Client: A histidine sits on a loop at this site, with a tyrosine right beside it. The target is a DUF1801 domain-containing protein from Aquimarina.

Target sequence: MSSRDRYTEIINGMKSDDKQLQWHTMVKWCTLWIDVEKKELKPLLELIKECKEVGFWECYYPSQSHYALGLSLGKNYDERYNLPMVYIRYNADKNNFDVQYQKGQGGETTRVDCGSKLSENHFKSITHWLGDKKNNSRDPENE

Starting minibinder: MKYKVKLRRNDENGVYKLYLYPDGGDPDDVDDGITLTFPITDEDEAIRLLDYVQENAEEIYGSLR

The two are predicted to dock like this:
Amino acid sequence: MSSRDRYTEIINGMKSDDKQLQWHTMVKWCTLWIDVEKKELKPLLELIKECKEVGFWECYYPSQSHYALGLSLGKNYDERYNLPMVYIRYNADKNNFDVQYQKGQGGETTRVDCGSKLSENHFKSITHWLGDKKNNSRDPENE
Amino acid sequence: MKYKVKLRRNDENGVYKLYLYPDGGDPDDVDDGITLTFPITDEDEAIRLLDYVQENAEEIYGSLR
């Protein structure tokens, strides 16, 4: 498979309305960072896969900012612009994840260092910040 | 919103990197855009990717960020 085919596959996968395909595409994309760019991001790839086990592949849409995994209820940037966001980064030099909580694009941010692996409480905090589909569907905008 | 694309070559491994960011942003600021790094070592292929990303910048940024 040529390099052109691989980048087209990533872009098209992230453009799809299929949330599961977007998450599988994030796995492929992170794998390219590791294999081609030689980034020490294997722990981030494991985190992306762990997101499936904790239910994040069902609840949130993934995105990317400079090798960080983005999470939101919004399916694309326009929808996410005014929604809570999370970006999870792995720093290989420190063997440390940090979670950046954002109120929306350009809004206030808070960063939390999580150590070498996210705990159950870290995942719960992320869910609390981002919300879930059930809460969003019951929260009328006009009220 | 208008977007810009910057093409860079990593001299250590010959891999091309595209940075897609909003007009007025800083391509080196981790908060301003996305990095499109793929296993492309051929200059003509990288230029074709650049052209594709420029023509579709808003859609690609919106899907990936």
């Amino acid at each position: 498979m040529s390099s052109r085919d691989r980048y087209t596959e990533i872009i098209n996968g992230m453009k799809s309305d299929d949330k599961q395909l977007q998450w599988h595409t994030m796995v492929k994309w992170c794998t390219l960072w590791i294999d081609v760019e030689k980034k020490e991001l294997k722990p981030l790839l494991e985190l992306i896969k762990e997101c499936k086990e904790v239910g994040f592949w069902e609840c949130y849409y993934p995105s990317q900012s400079h090798y960080a995994l983005g999470l939101s209820l919004g399916k694309n940037y326009d929808e996410r612009y005014n929604l809570p966001m999370v970006y999870i980064r792995y720093n290989a030099d420190k063997n440390n994840f940090d979670v950046q909580y954002q109120k929306g694009q350009g809004g206030e941010t808070t960063r939390v260092d999580c150590g070498s692996k996210l705990s159950e409480n870290h995942f719960k905090s992320i869910t609390h910040w981002l919300g879930d589909k059930k809460n969003n569907s019951r929260d009328p905008e006009n009220e | 919103m208008k977007y810009k694309v910057k093409l860079r070559r990593n001299d250590e491994n010959g891999v091309y990197k595209l940075y897609l960011y909003p007009d007025g942003g800083d391509p080196d600021d981790v908060d301003d855009g996305i990095t499109l790094t793929f296993p492309i070592t051929d200059e003509d292929e990288a230029i074709r990717l650049l052209d594709y990303v420029q023509e579709n910048a808003e859609e690609i940024y919106g899907s990936l960020r």

Consultant: That is target His66, which meets the binder's strands and loops, while the binder's helix lies along target Tyr7, Ile11 and Lys15. All structures and binding effects here are computed predictions, and experiments might show otherwise.

Client: What happens with I40V and R48D?

Consultant: They bring a large predicted gain and become the running best. On the binder's helix, Arg48 puts a positive charge near target Arg4, whereas Asp48 forms a salt bridge with it. In the third strand, Val40 keeps isoleucine's contact with target Ser3 but loses Tyr7. Turning repulsion into attraction is a plausible reason, though neither change is tested alone.

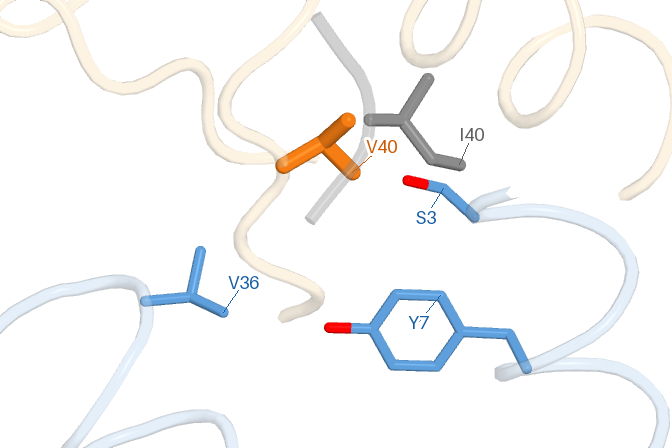
I40V near target Ser3, Tyr7 and Val36, with the old side chain gray, the new one orange and target residues blue. In every panel, a dashed line is a polar contact in that particular model; the text follows the consensus of the predictions, so the two can differ.

Client: And adding N13Q and E45H?

Consultant: That variant underperforms in silico. Binder Glu45 hydrogen-bonds to target Ser3; His45 rests against Arg4 instead, and the binder shifts. Loop residue 13 loses a faint contact with target Glu37. Glutamate may better suit the start of that target helix.

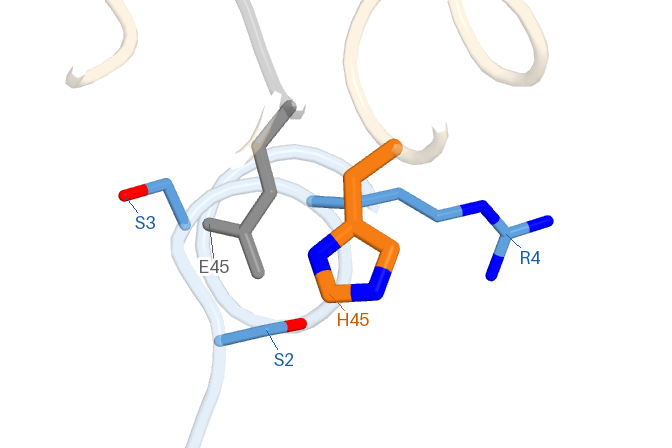
E45H beside target Ser2, Ser3 and Arg4.

Client: What about S63L and R65H, at the binder's C-terminus?

Consultant: The result is a predicted loss. Leu63 lies against target Lys15, as the serine does. His65 stays on target Tyr77 but lacks arginine's side-chain hydrogen bonds to Ser65 and Tyr87. Either change could be responsible.

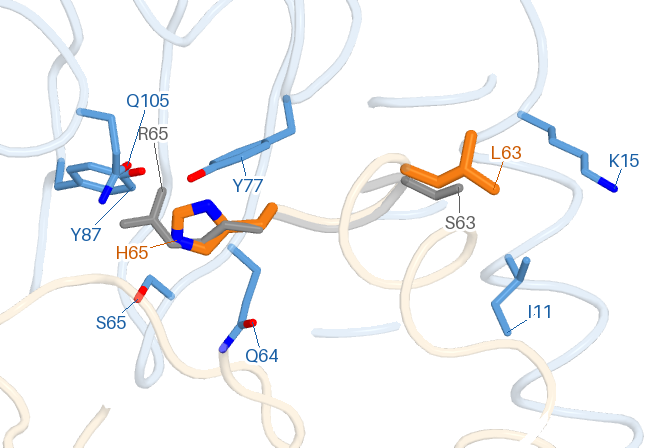
R65H and S63L with target Lys15, Ser65, Tyr77 and Tyr87.

Client: How do D48P and I60P fare?

Consultant: They are predicted to destabilize the complex greatly, leaving no reliable binding arrangement. They remove the aspartate paired with target Arg4 and the isoleucine against Ile11. Both lie in the binder's helix, which proline probably disrupts because it lacks a backbone amide hydrogen.

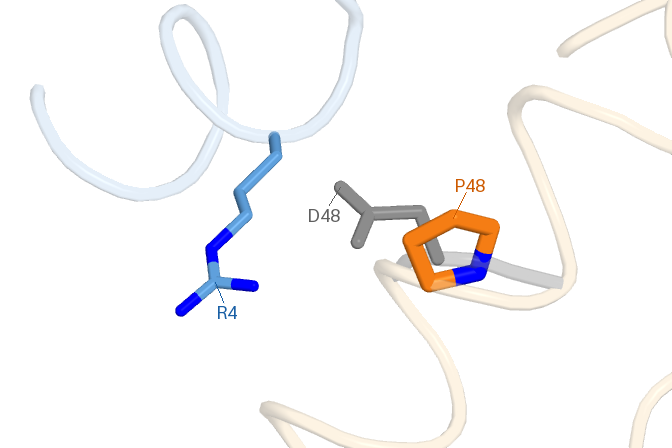
D48P near target Arg4, with the variant laid onto the earlier design's pose.

Client: E45Q with R65T?

Consultant: This is a far poorer predicted binder, and its placement is uncertain. The original binder residues hydrogen-bond at opposite ends of the site, Glu45 to target Ser3 and Arg65 to target Ser65 and Tyr87. Disturbing both ends may be too much.

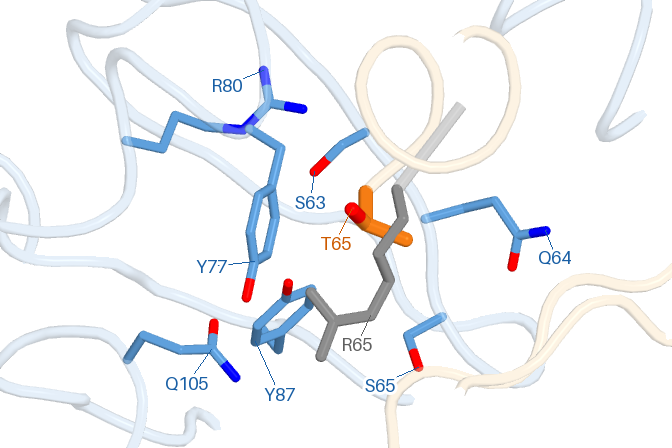
R65T among target Ser65, Tyr77, Arg80 and Tyr87.

Client: Suppose two glycines change, G33N and G62N?

Consultant: The variant outperforms in silico, so both changes carry forward. In a binder loop, Asn33 trades glycine's backbone bond to target Ser65 for packing against Tyr87 and hydrogen bonds to Gln100 and Gln102. On the helix, Asn62 keeps its backbone pairing with target Tyr77 and adds bonds to the backbone of Tyr77 and Asp78. Amides, which both donate and accept hydrogen bonds, seem to suit these polar patches.

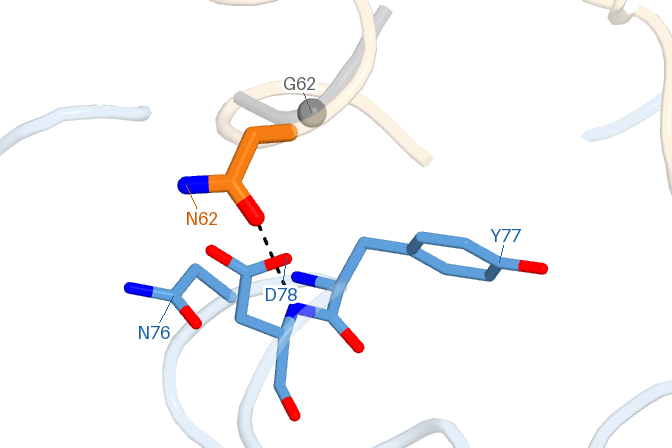
G62N alongside target Asn76, Tyr77 and Asp78.

Client: What do V40E and L49K do?

Consultant: They cause a large predicted loss. Strand residue 40 leaves target Ser3 and only grazes Val36. Helix residue 49 still meets target Tyr7 but now brings a positive charge against Arg4, whose salt bridge with binder Asp48 disappears. These positions probably prefer nonpolar side chains.

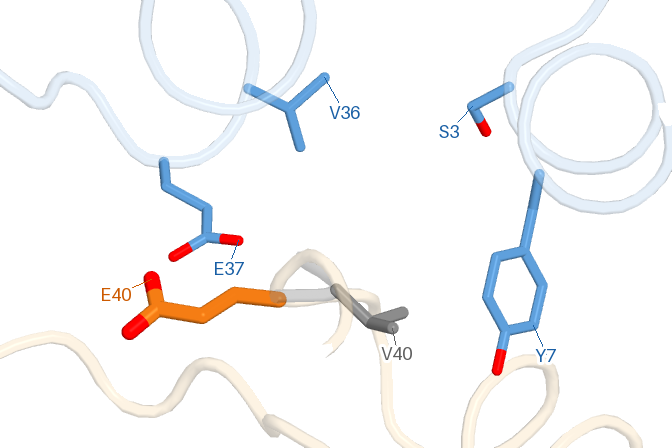
V40E near target Ser3, Tyr7, Val36 and Glu37.

Client: And P39D with Y61Q?

Consultant: The expected result is a much weaker binder, with no dependable fit. In the running best, strand residue Pro39 nestles against target Trp33, Val36 and Glu37, and helix residue Tyr61 against Tyr77. Aspartate may be repelled by Glu37, while glutamine gives up an aromatic ring.

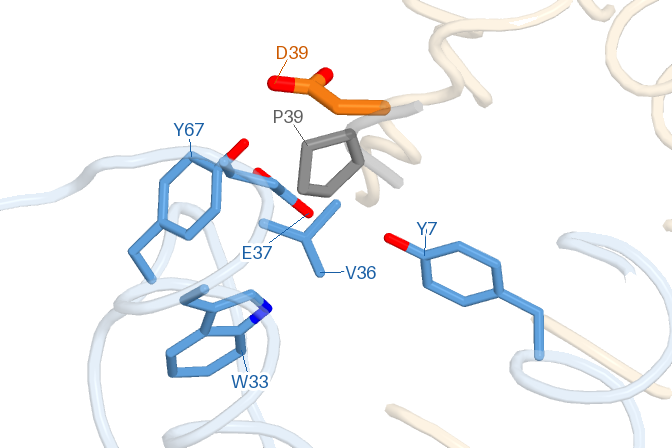
P39D with target Tyr7, Trp33, Val36, Glu37 and Tyr67.

Client: How about V30H and T41P, both in binder loops?

Consultant: They are predicted to stabilize the complex and join the running best. His30 keeps valine's contact with target His66 and adds a backbone hydrogen bond to Arg89. Pro41 settles against target Val36, which threonine hardly reaches, and may also stiffen its loop.

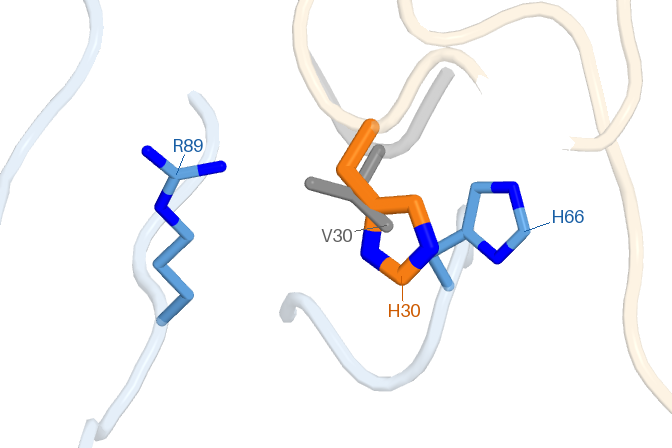
V30H beside target His66 and Arg89.

Client: Then N13G and H30S?

Consultant: That makes a poorer predicted binder. Ser30 still touches target His66 but loses the backbone bond to Arg89, and Gly13 drops a marginal contact with Glu37. A larger residue at binder position 30 may position the loop better, although glycine's flexibility could also matter.

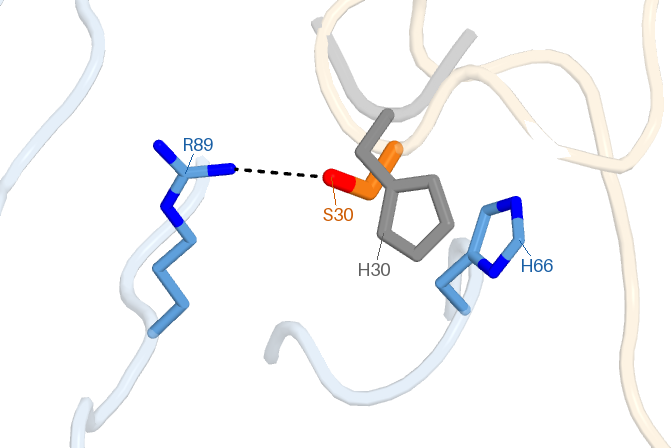
H30S beside target His66 and Arg89.

Client: What comes of T37Y and L49W?

Consultant: Predicted binding is about the same, so neither is kept. Strand residue Tyr37 exchanges threonine's contact with target His66 for hydrogen bonds to Glu37 and Tyr67. Binder Trp49 reaches beyond target Tyr7 to Arg4 and Ile11. Losses elsewhere, including binder Pro39 against target Tyr67, may cancel these additions.

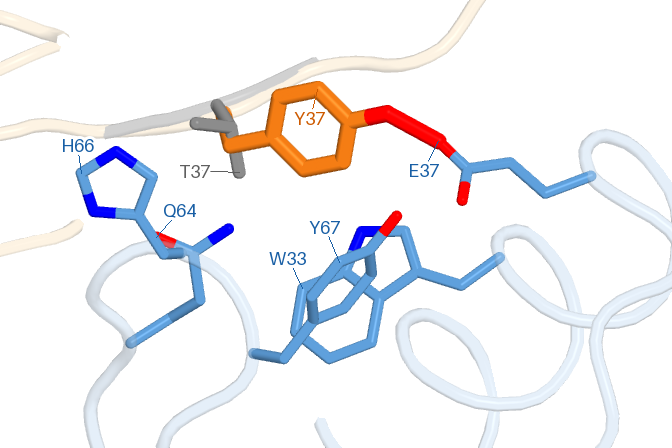
T37Y among target Glu37, Gln64, His66 and Tyr67.

Client: D29Y, P39M and R65F together?

Consultant: They underperform badly in silico. Loop residue 29 only brushes target His66 either way. Met39 swaps target Val36 for Glu37, and Phe65 keeps Tyr77 but loses hydrogen bonds to Ser63, Tyr87 and Gln105. Binder His30 and Asp31 also lose backbone bonds. Proline's rigidity may be missed, but the changes cannot be separated.

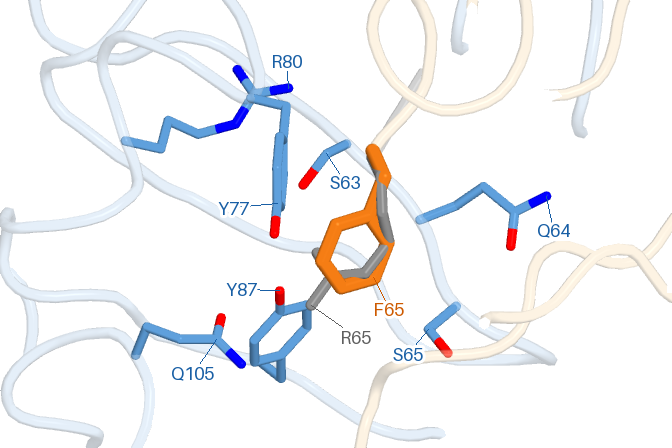
R65F with target Ser63, Tyr77, Arg80, Tyr87 and Gln105.

Client: What about H30I and D31A?

Consultant: The prediction is essentially unchanged, and the running best stands. Ile30 preserves histidine's contacts with target His66 and Arg89. Its loop neighbor Ala31 keeps a backbone bond to target Gln100 but gives up salt bridges with Arg89 and Arg111. Those bridges apparently add little, unless isoleucine compensates.

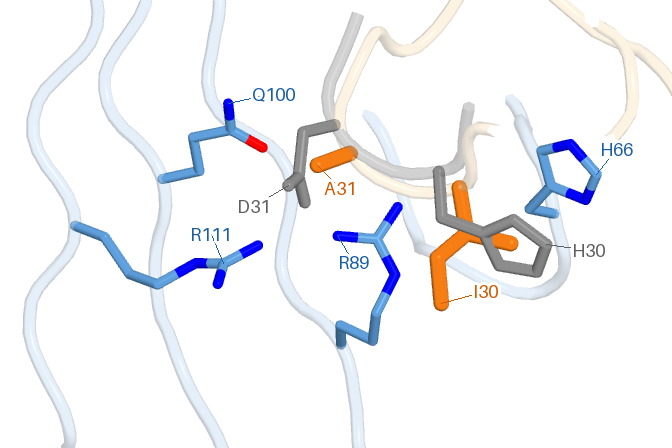
D31A and H30I near target His66, Arg89, Gln100 and Arg111.

Client: And L49F, Y61E and R65T?

Consultant: These are predicted to destabilize the complex. Phe49 keeps target Tyr7 and adds Arg4, but Glu61 has no steady partner, and Thr65 retains only a backbone bond to target Arg80. Both binder positions thus let go of target Tyr77, which may explain the loss.

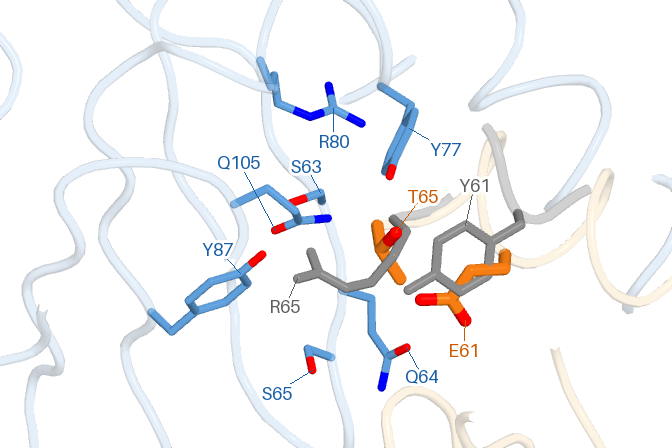
R65T and Y61E among target Ser65, Tyr77, Arg80 and Tyr87.

Client: How does a variant with T37I, Y52F and R65I compare?

Consultant: It is expected to be a stronger binder and becomes the running best. Ile37 loses a backbone bond to target Gln64 but covers Tyr67 as well as His66. On the helix, Phe52 keeps tyrosine's contacts with target Arg4 and Ile11. Ile65 sheds several of arginine's hydrogen bonds yet lies against target Ser65 and Tyr77. Nonpolar packing on these rings seems favorable, though no single change can take the credit.

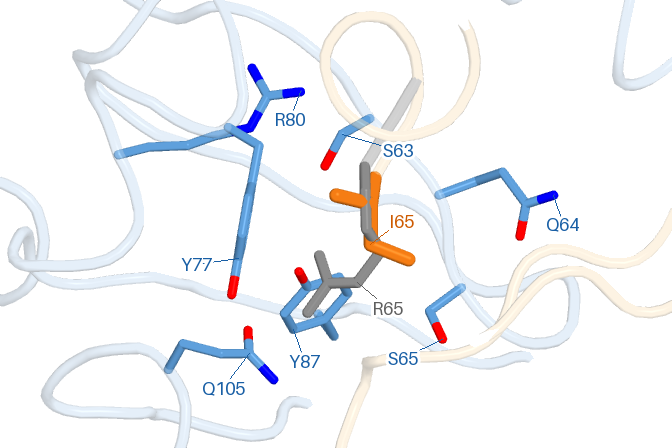
R65I among target Ser65, Tyr77, Arg80 and Tyr87.

Client: What follows from N33I and E45R?

Consultant: A large predicted loss follows, with no trustworthy placement. Ile33 cannot make asparagine's side-chain bonds to target Gln100 and Gln102. Arg45 replaces the glutamate bonded to target Ser3 and may be repelled by nearby Arg4.

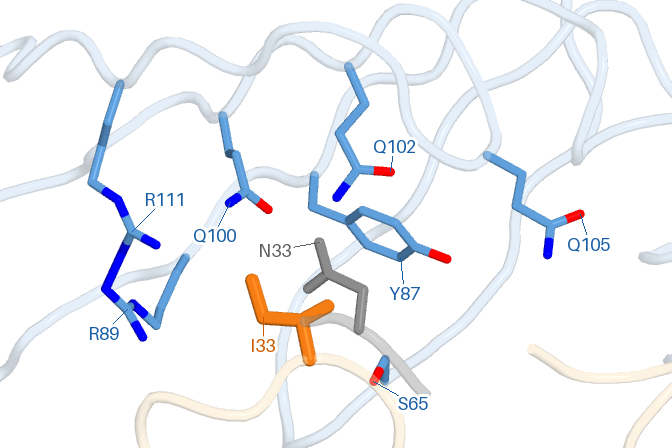
N33I with target Tyr87, Gln100 and Gln102.

Client: And N13H with F52Q?

Consultant: That variant is a much poorer predicted binder. Gln52 hydrogen-bonds to target Arg4 but forfeits the ring's packing against Arg4 and Ile11, probably an unfavorable trade. His13 loses a slight touch with target Glu37, and binder His30 and Asp31 lose backbone bonds.

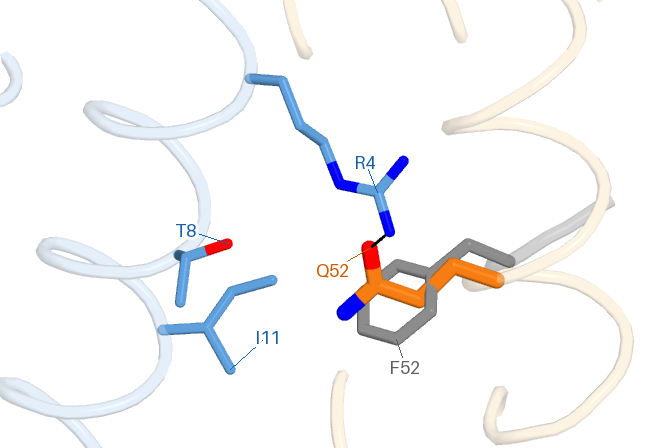
F52Q beside target Arg4, Thr8 and Ile11.

Client: Which design comes out best overall?

Consultant: The one carrying V30H, G33N, T37I, I40V, T41P, R48D, Y52F, G62N and R65I, a far better predicted binder than the start.

Its sequence: MKYKVKLRRNDENGVYKLYLYPDGGDPDDHDDNITLIFPVPDEDEAIDLLDFVQENAEEIYNSLI

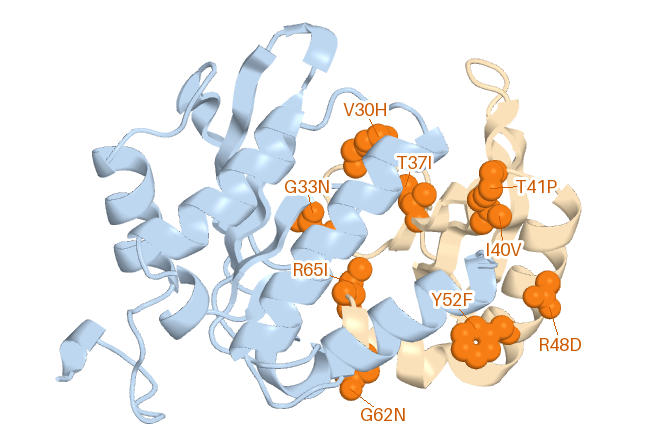
The final complex, with the target pale blue, the binder pale orange and side chains that differ from the start as orange spheres.

Client: So what does this target want from a binder?

Consultant: Along the binder's helix, the predictions favor acidic residues at 45 and 48, facing target Ser3 and Arg4, and nonpolar ones at 49, 52, 60 and 64, covering target Tyr7 and Ile11. Target Tyr77 is best met by an aromatic ring at binder 61, asparagine at 62 and a packing side chain such as isoleucine at 65.

In the strands and loops, they favor histidine or isoleucine at 30 and isoleucine at 37 against target His66, asparagine at 33 for target Gln100 and Gln102, and prolines at 39 and 41 against target Val36.

They disfavor positive charge near target Arg4, prolines within the helix, and charged or amide replacements at binder 39, 40, 49, 52 and 61. Since every variant combines changes, each single-position preference remains an inference.